The target is UDP-glucose 4-epimerase from Trinickia.

Target sequence: MALSGSIEGPGWHVSAHTASAPDGYACTVRVAHSGACGEFEHEFKHAVRHRVEREALLAALREGMMWIDHKMAQGFDF

Starting antibody Fv, numbered sequentially along each chain: VH: QVQLVQSGAEVKKPGSSVKVSCKASGGSYRFFIYEYSWVRQAPGQGLEWMGGIFIVLRLTNYAQKFQGRVTITADESTSTAYMELSSLRSEDTAVYYCARDAGKGALGVWGQGTTVTVSS VL: DIQMTQSPSSVSTSVGDRVTITCRASQDIYDVLAWYQQKPGKAPKLLIYDADELDSGVPSRFSGSGSGTDFTLTISTLQPEDFATYYCQQSLSDNPTFGGGTKVDIK

Structure prediction before any mutation:
Amino acid sequence: MALSGSIEGPGWHVSAHTASAPDGYACTVRVAHSGACGEFEHEFKHAVRHRVEREALLAALREGMMWIDHKMAQGFDF
Amino acid sequence: QVQLVQSGAEVKKPGSSVKVSCKASGGSYRFFIYEYSWVRQAPGQGLEWMGGIFIVLRLTNYAQKFQGRVTITADESTSTAYMELSSLRSEDTAVYYCARDAGKGALGVWGQGTTVTVSS
Amino acid sequence: DIQMTQSPSSVSTSVGDRVTITCRASQDIYDVLAWYQQKPGKAPKLLIYDADELDSGVPSRFSGSGSGTDFTLTISTLQPEDFATYYCQQSLSDNPTFGGGTKVDIK
């Protein structure tokens, strides 16, 4: 009973999946990047709880994308 | 600072169809991780939600009133959402807006509106 | 569908007045409610989301309150640019319906 979504690009991946919680939906985000300097992978909980499951998923994916964009701007290192 | 730019005004005959475009540009990178909604407003009337698309989920939802007459699509390569309304009647004369969520289930960015006039 | 009932449908008021607009949902929508301002010939503008959170750049004279079924938009000291029509919208359901609107006019 979960929504999942993923986005891929050159050398990177963002995915998220929802889970039911007492007052809404929680979402887990996974980000991954590989490049010339190695590979990076990170998983975290989306900080904000949402009443609407699809909004939780979209917000989580956007947070994952912000993570990737931030790392790309810094020139990913391990 | 994302902008939604809609196609121009249309004059249509009853029984025909109209397809309105909504191109996202600027600001946010990722057209497909947002929800895009279509909202219309007849002259002197309130706002009426017609439907929306969740591109990453490949999910469209339509208000029951428009089910069967409205089709909402998106083209990721051009960052453009579309709304097509068929079997037009004079009651469909309205301004049609596209809008994007603010990340909190609310429509934070709006297009300029497209006037569709249905007359014989 | 969740029906949203706004009241009043219009109000005549003066610059400097406190204006209160209410919105009632036909069922519990928690805090999943937004408020919009629309001026003639313009697209709506988001003011408040999640019942009481101001959107970026919205003046602090605007505030929202409520949860469950009853919600209020308040303009503490009306300015000339606040004469407009205001709409609430629930987005809990797959059909995010608007209220009928409240026109705030100069007296």

Every structure and effect described here comes from computation, and none from a binding measurement.

## Design 1

Problem: VH Gly103, in CDR-H3, only grazes Arg62 on a target helix. What does G103D do?

Solution: The mutation is predicted to boost binding, and this design becomes the template. VH Asp103 rests against target Arg62 and forms a salt bridge with it. That charge pairing probably outweighs a lost contact between VH Ile33 and target Ile7.

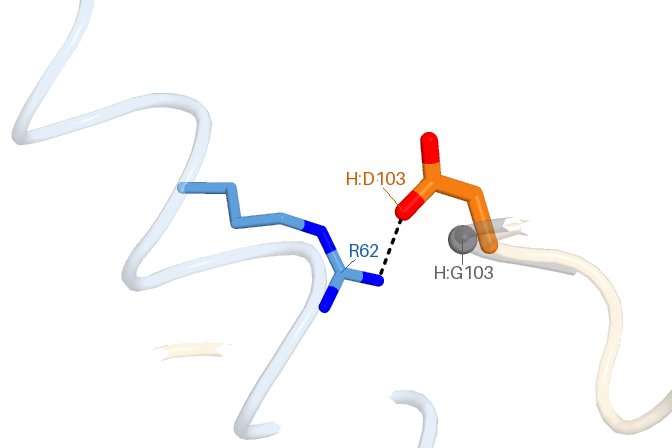
VH G103D beside target Arg62, with the old side chain gray, the new one orange and target residues blue. The close-ups each come from a single predicted structure, whose polar contacts are dashed; only those that persist from model to model count as bonds in the text.

## Design 2

Problem: VL Ser91, in CDR-L3, brushes target Val52, Arg54 and Glu55. How does S91G fare?

Solution: Computed binding holds steady, so the template stays. VL Gly91 no longer reaches target Glu55, while VH Glu35 gains a salt bridge to target Arg54. The serine side chain seems to contribute little.

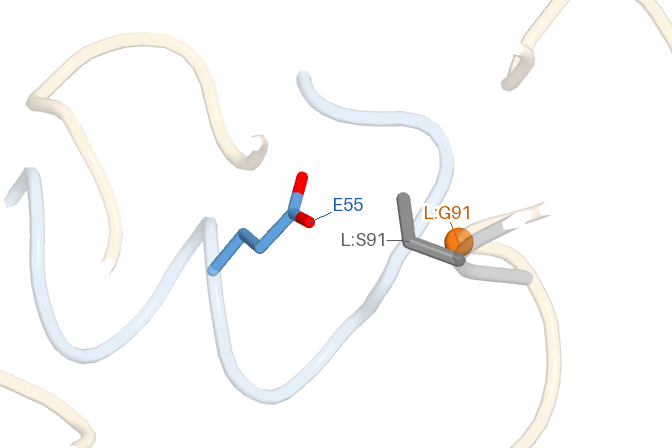
VL S91G with target Glu55.

## Design 3

Problem: VH Arg30, in CDR-H1, lies against target Met65 and pairs with Asp69, while VH Asp103 pairs with target Arg62. What follows from R30F with D103E?

Solution: Predicted binding is about the same, and neither mutation is kept. Both salt bridges vanish, but VH Phe30 touches target Trp12 and Met65, and VH Glu103 still contacts target Arg62. Added nonpolar contact may offset the lost charge pairs.

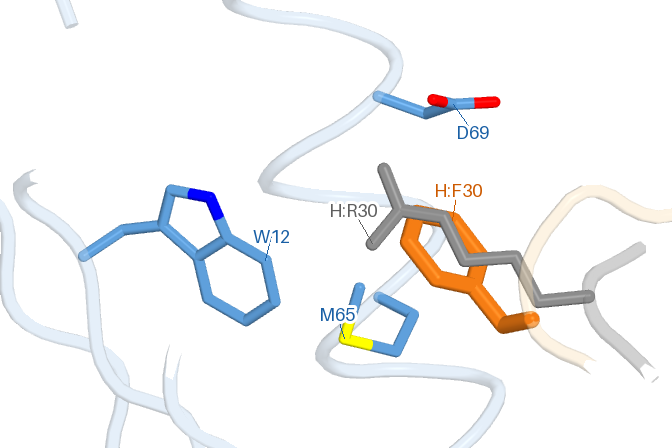
VH R30F with target Trp12, Met65 and Asp69.

## Design 4

Problem: VH Tyr34 contacts target Arg62, VH Phe54 in CDR-H2 covers target Arg54 and Leu58, and VL Val32 in CDR-L1 meets target Arg51. What happens with VH Y34W, VH F54Y and VL V32F?

Solution: Computed binding goes down sharply, and the template stands. The antibody cannot be placed reliably, so its new contacts are unknown. All three side chains grow, making crowding plausible, but none can be singled out.

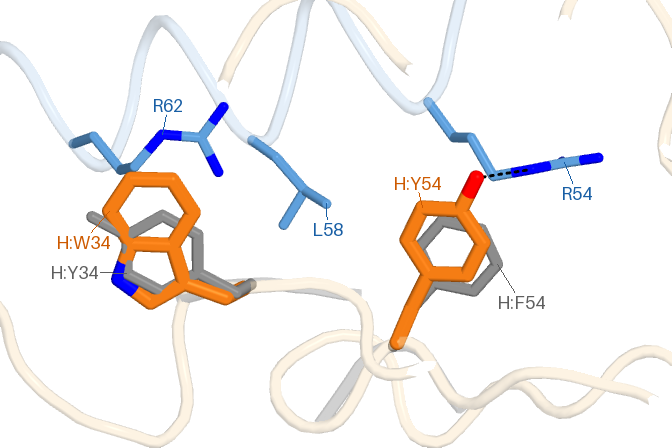
VH F54Y and Y34W with target Arg54, Leu58 and Arg62.

## Design 5

Problem: VH Val56 touches target Ile7 and Leu61. VL Leu92 skims target Arg51, Val52 and Arg54, and VL Asp94 forms a salt bridge with that Arg54. How do VH V56M, VL L92S and VL D94Y affect binding?

Solution: Together they are predicted to diminish binding greatly and are dropped. No dependable binding arrangement emerges. Removing the acid or lengthening a side chain at a nonpolar contact might be responsible.

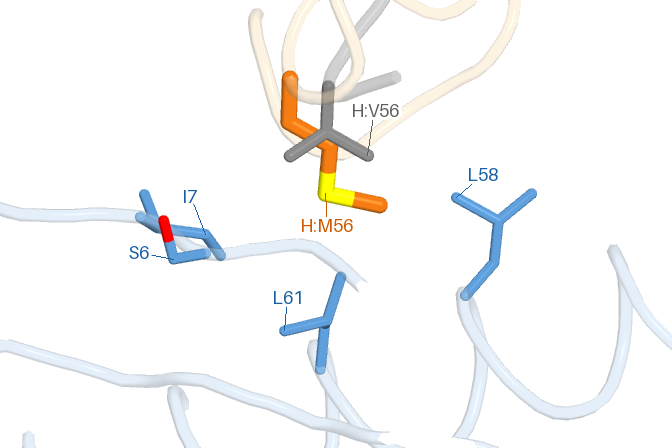
VH V56M with target Ser6, Ile7, Leu58 and Leu61.

## Design 6

Problem: VH Phe32 leans on Ile7 in a target strand, and VH Lys104 just reaches target Glu55. What is the effect of F32E with K104L?

Solution: Computed binding hardly moves, leaving the template in place. VH Glu32 still contacts target Ile7, presumably through its methylene groups, so a ring seems unnecessary. VH Leu104 only brushes target His50 and Glu55.

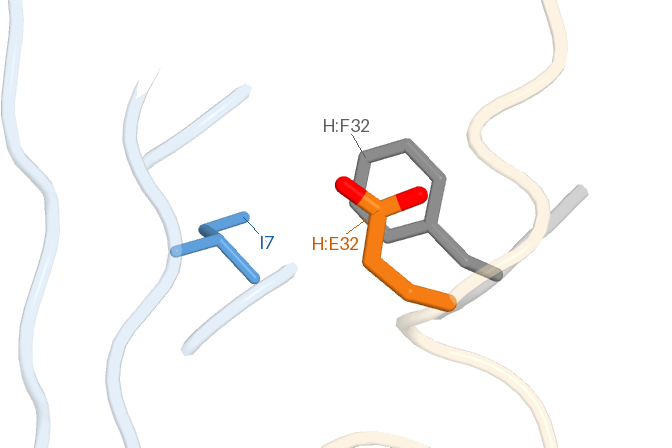
VH F32E with target Ile7.

## Design 7

Problem: VH Phe32 contacts target Ile7, and VH Gly105 grazes target Glu55. What comes of F32V with G105F?

Solution: The template is retained, as predicted binding is essentially unchanged. VH Phe105 spreads over target Glu55, Leu58, Ala59 and Arg62, while VH Val32 scarcely reaches target Ile7. A gain and a loss may cancel.

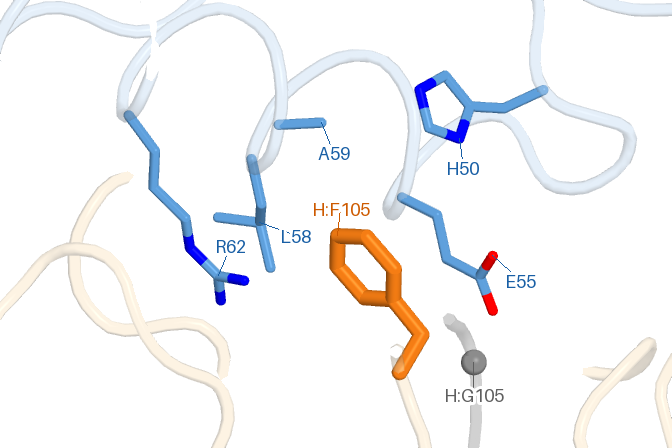
VH G105F with target His50, Glu55, Leu58, Ala59 and Arg62.

## Design 8

Problem: VH Ile33 touches target Arg62 and Met65, with a backbone hydrogen bond to Arg62. VL Asp94 pairs with target Arg54. What do VH I33P and VL D94G do?

Solution: Computed binding goes down, and the pair is set aside. VH Pro33 keeps those contacts and adds target Ile7, but VL Gly94 loses the salt bridge and VH Arg30 leaves target Met65. These losses may matter, although target Arg54 finds new partners in VH Glu35 and the VL Ser91 backbone.

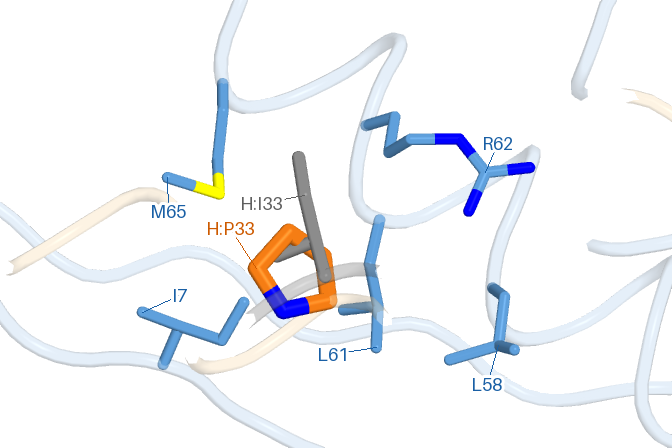
VH I33P with target Ile7, Leu58, Leu61, Arg62 and Met65.

## Design 9

Problem: VH Ile33 sits against target Arg62 and Met65, and VH Tyr34 against the same arginine. How does I33L with Y34W fare?

Solution: Computed binding goes up, making this the template. VH Leu33 preserves the contacts and backbone hydrogen bond and also reaches target Ile7. VH Trp34 lies against target Arg62, where a broad aromatic ring can suit the flat, charged guanidinium group. Either mutation could carry the gain, and Y34W alone now seems an unlikely explanation for Design 4.

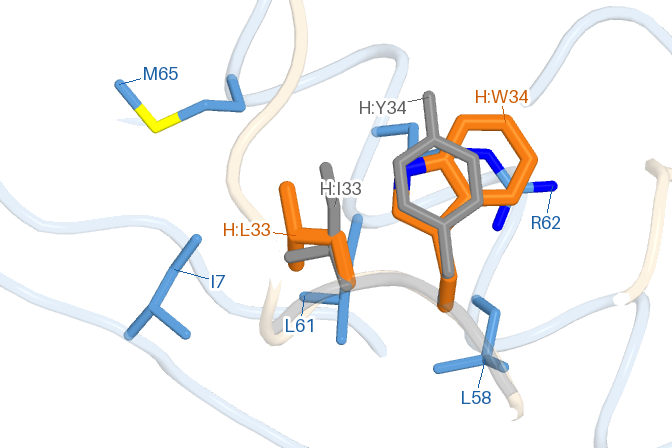
VH I33L and Y34W with target Ile7, Leu58, Leu61, Arg62 and Met65.

## Design 10

Problem: VH Arg30 contacts target Met65 and pairs with Asp69, while VL Pro96 has no lasting target contact. What results from VH R30H with VL P96F?

Solution: Predicted binding stays level, and the template is unchanged. VH His30 keeps target Met65 and hydrogen-bonds to Asp69, apparently an adequate substitute for the salt bridge. VL Phe96 and VH Glu35 both engage target Arg54, without evident net benefit.

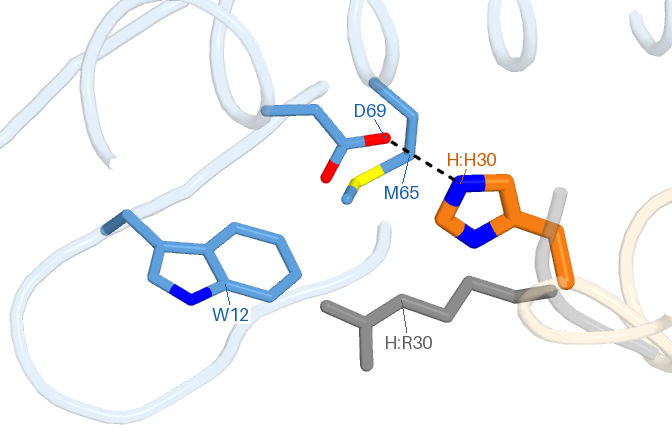
VH R30H with target Trp12, Met65 and Asp69.

## Design 11

Problem: VH Phe32 touches target Ile7, VH Leu33 nestles among target Ile7, Arg62 and Met65, and VL Tyr30 lies against target Arg51. What happens with VH F32L, VH L33E and VL Y30W?

Solution: The combination is predicted to diminish binding severely and is discarded. The modelled complex is too uncertain to yield contacts. Since VH position 32 tolerates other replacements, suspicion falls on the charge at the largely nonpolar site of VH position 33, or on the bulkier VL ring.

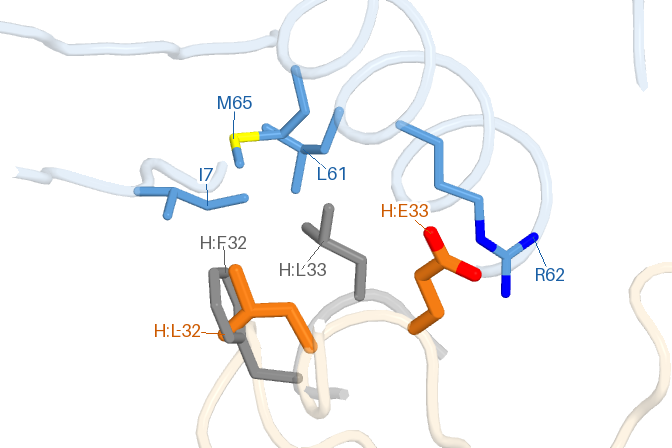
VH L33E and F32L with target Ile7, Leu61, Arg62 and Met65.

## Design 12

Problem: VH Arg30 engages target Met65 and Asp69, and VH Phe54 covers target Arg54 and Leu58. What does R30H with F54I do?

Solution: This pair is predicted to boost binding and becomes the template. VH His30 again hydrogen-bonds to target Asp69, and VH Ile54 keeps the phenylalanine's partners. VH Glu35 pairs with target Arg54, VL Val32 reaches target Val52, and VH Asp101 is no longer close to the like-charged target Glu55. The smaller isoleucine may allow better seating, though it is never tested alone.

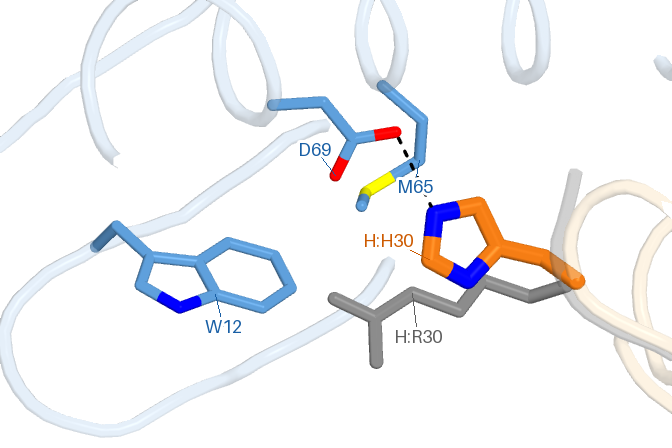
VH R30H with target Trp12, Met65 and Asp69.

## Design 13

Problem: VH Leu33 contacts target Ile7, Arg62 and Met65, and VL Tyr30 contacts target Arg51. How do VH L33Y and VL Y30F perform?

Solution: Computed binding goes down steeply, so neither is adopted. Both new residues keep the old partners, although VH His30 loses its hydrogen bond to target Asp69. The contacts do not explain so large a drop.

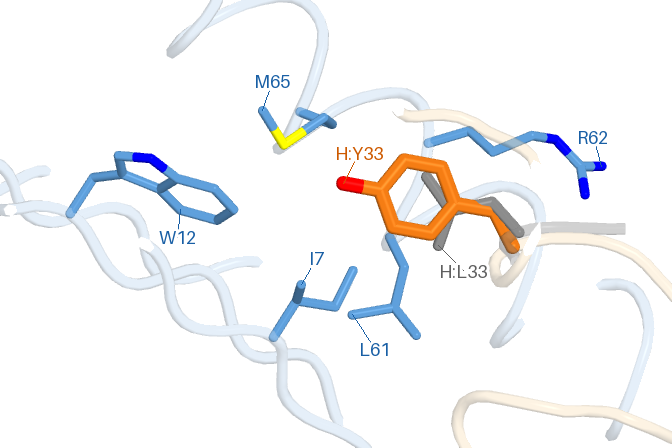
VH L33Y with target Ile7, Trp12, Leu61, Arg62 and Met65.

## Design 14

Problem: VH Glu35 forms a salt bridge with target Arg54, and VH Leu57 meets the target's own Leu57. What follows from E35P with L57S?

Solution: They are predicted to diminish binding markedly, and the template stays. VH Pro35 touches target Leu58, while VH Ser57 and the VH Val56 backbone hydrogen-bond to the target backbone at Ser4 and Ser6, respectively. These additions probably cannot replace the salt bridge and the leucine contact, and proline may also distort CDR-H1.

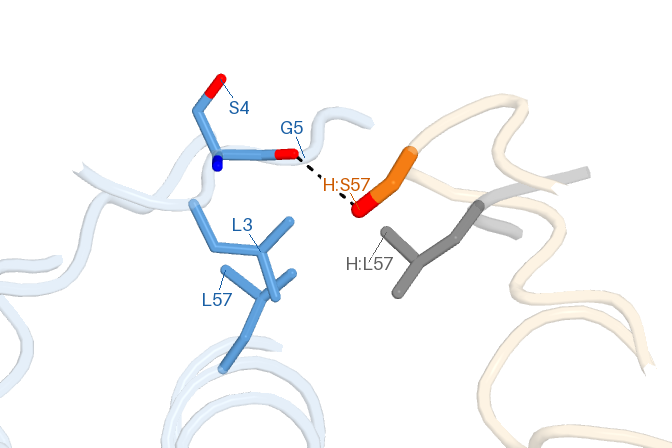
VH L57S with target Leu3, Ser4, Gly5 and Leu57.

## Design 15

Problem: VH His30 engages target Met65 and Asp69, VH Lys104 grazes target Glu55, and VL Leu92 skims target Arg51, Val52 and Arg54. What do VH H30G, VH K104A and VL L92Y do?

Solution: Computed binding goes down, and none is carried forward. VL Tyr92 settles against target Arg51 and VH Ala104 still grazes target Glu55, but VH Gly30 has no stable contact. Losing the histidine's interactions is a plausible cause.

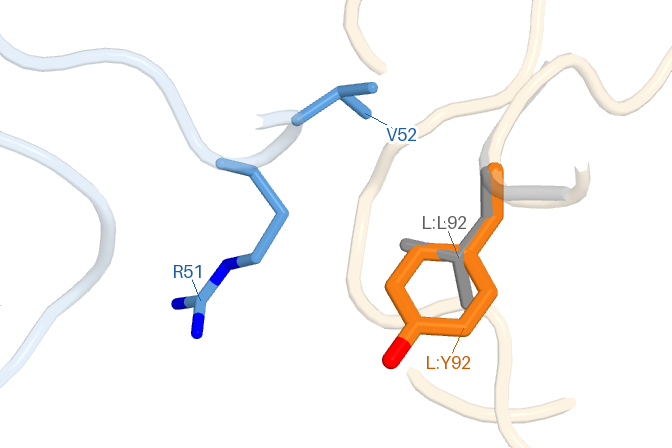
VL L92Y with target Arg51 and Val52.

## Design 16

Problem: VH Phe32 touches target Ile7, VH Leu57 touches target Leu57, and VH Ala102 makes no consistent contact. What comes of F32E, L57I and A102S?

Solution: Computed binding goes up, and this design becomes the template. VH Ile57 spans target Leu3 and Leu57, VH Glu32 keeps target Ile7, and VH Ser102 brushes target Arg62. VH Leu33 also gains target Leu61, and VL Leu92 closes on target Arg51. Fuller nonpolar packing is a likely reason, though no single mutation can be credited.

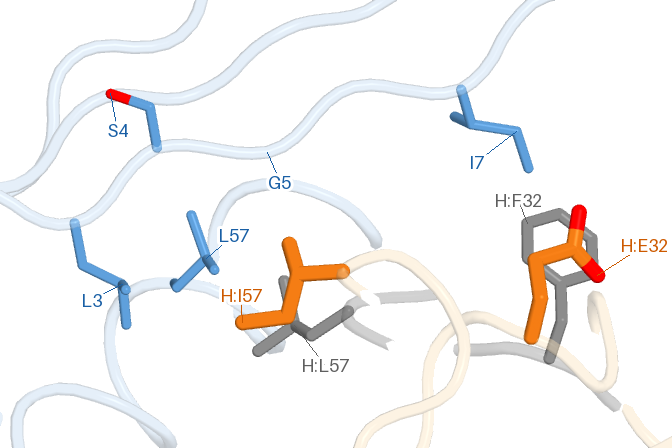
VH L57I and F32E with target Leu3, Ser4, Gly5, Ile7 and Leu57.

## Design 17

Problem: VH Leu33 contacts target Ile7, Leu61, Arg62 and Met65. VH Trp34 lies against that arginine, and VH Ser102 brushes it. How do L33M, W34N and S102Q fare?

Solution: The trio is predicted to diminish binding greatly, so the template is retained. VH Met33 keeps the leucine's partners, VH Asn34 trades ring packing for a hydrogen bond to target Arg62, and VH Gln102 makes no steady contact. VH Asp101 again approaches target Glu55, and contacts with target Leu3, Val52 and Asp69 are lost. Removing the ring may unsettle the wider interface.

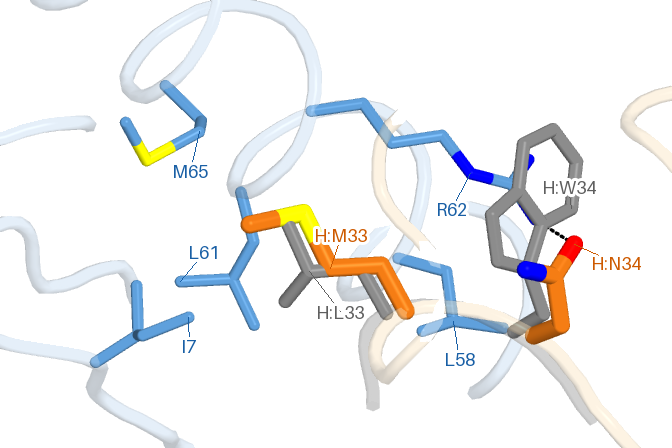
VH L33M and W34N with target Ile7, Leu58, Leu61, Arg62 and Met65.

## What the target wants

Design 16 is the best overall, with a confidently modelled interface and far stronger predicted binding than the start. It carries VH R30H, F32E, I33L, Y34W, F54I, L57I, A102S and G103D, with VL unchanged.

Final sequence: VH: QVQLVQSGAEVKKPGSSVKVSCKASGGSYHFELWEYSWVRQAPGQGLEWMGGIIIVIRLTNYAQKFQGRVTITADESTSTAYMELSSLRSEDTAVYYCARDSDKGALGVWGQGTTVTVSS VL: DIQMTQSPSSVSTSVGDRVTITCRASQDIYDVLAWYQQKPGKAPKLLIYDADELDSGVPSRFSGSGSGTDFTLTISTLQPEDFATYYCQQSLSDNPTFGGGTKVDIK

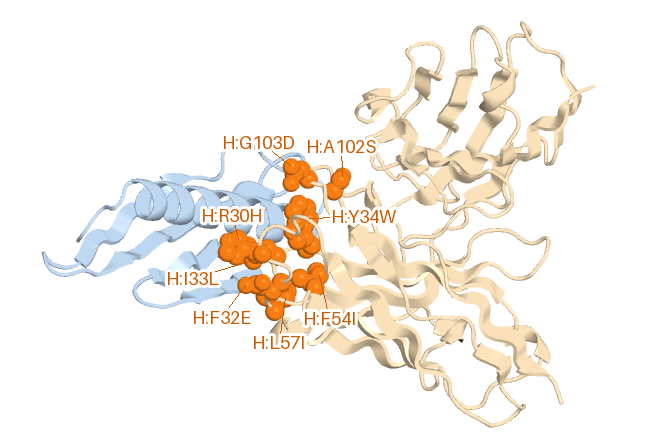
The whole final complex, with the target pale blue, the antibody pale orange and side chains that differ from the start as orange spheres.

The predictions favor surrounding the target's helical arginines. Target Arg62 takes an acid at VH 103, an aromatic ring at VH 34 and a backbone hydrogen bond from VH 33. Target Arg54 pairs with VH Glu35 and the backbones of VL Ser91 and Ser93. Nearby, VL Tyr30, Val32 and Leu92 cover Arg51 in a target loop.

For the nonpolar surface of target Leu3, Ile7, Leu57, Leu58, Leu61 and Met65, the predictions favor medium-sized aliphatic side chains: VH Leu33, Ile54, Val56 and Ile57. VH Tyr29 contacts target Met65, Met66 and Asp69, with VH His30 also on Met65. VH 32 tolerates varied side chains.

The predictions argue against charge or a large ring at VH 33, small side chains at VH 30, 34 or 57, removing the acids at VH 35 or VL 94, and bringing an acid close to target Glu55. These cautions are inferences, since each comes from designs with several mutations.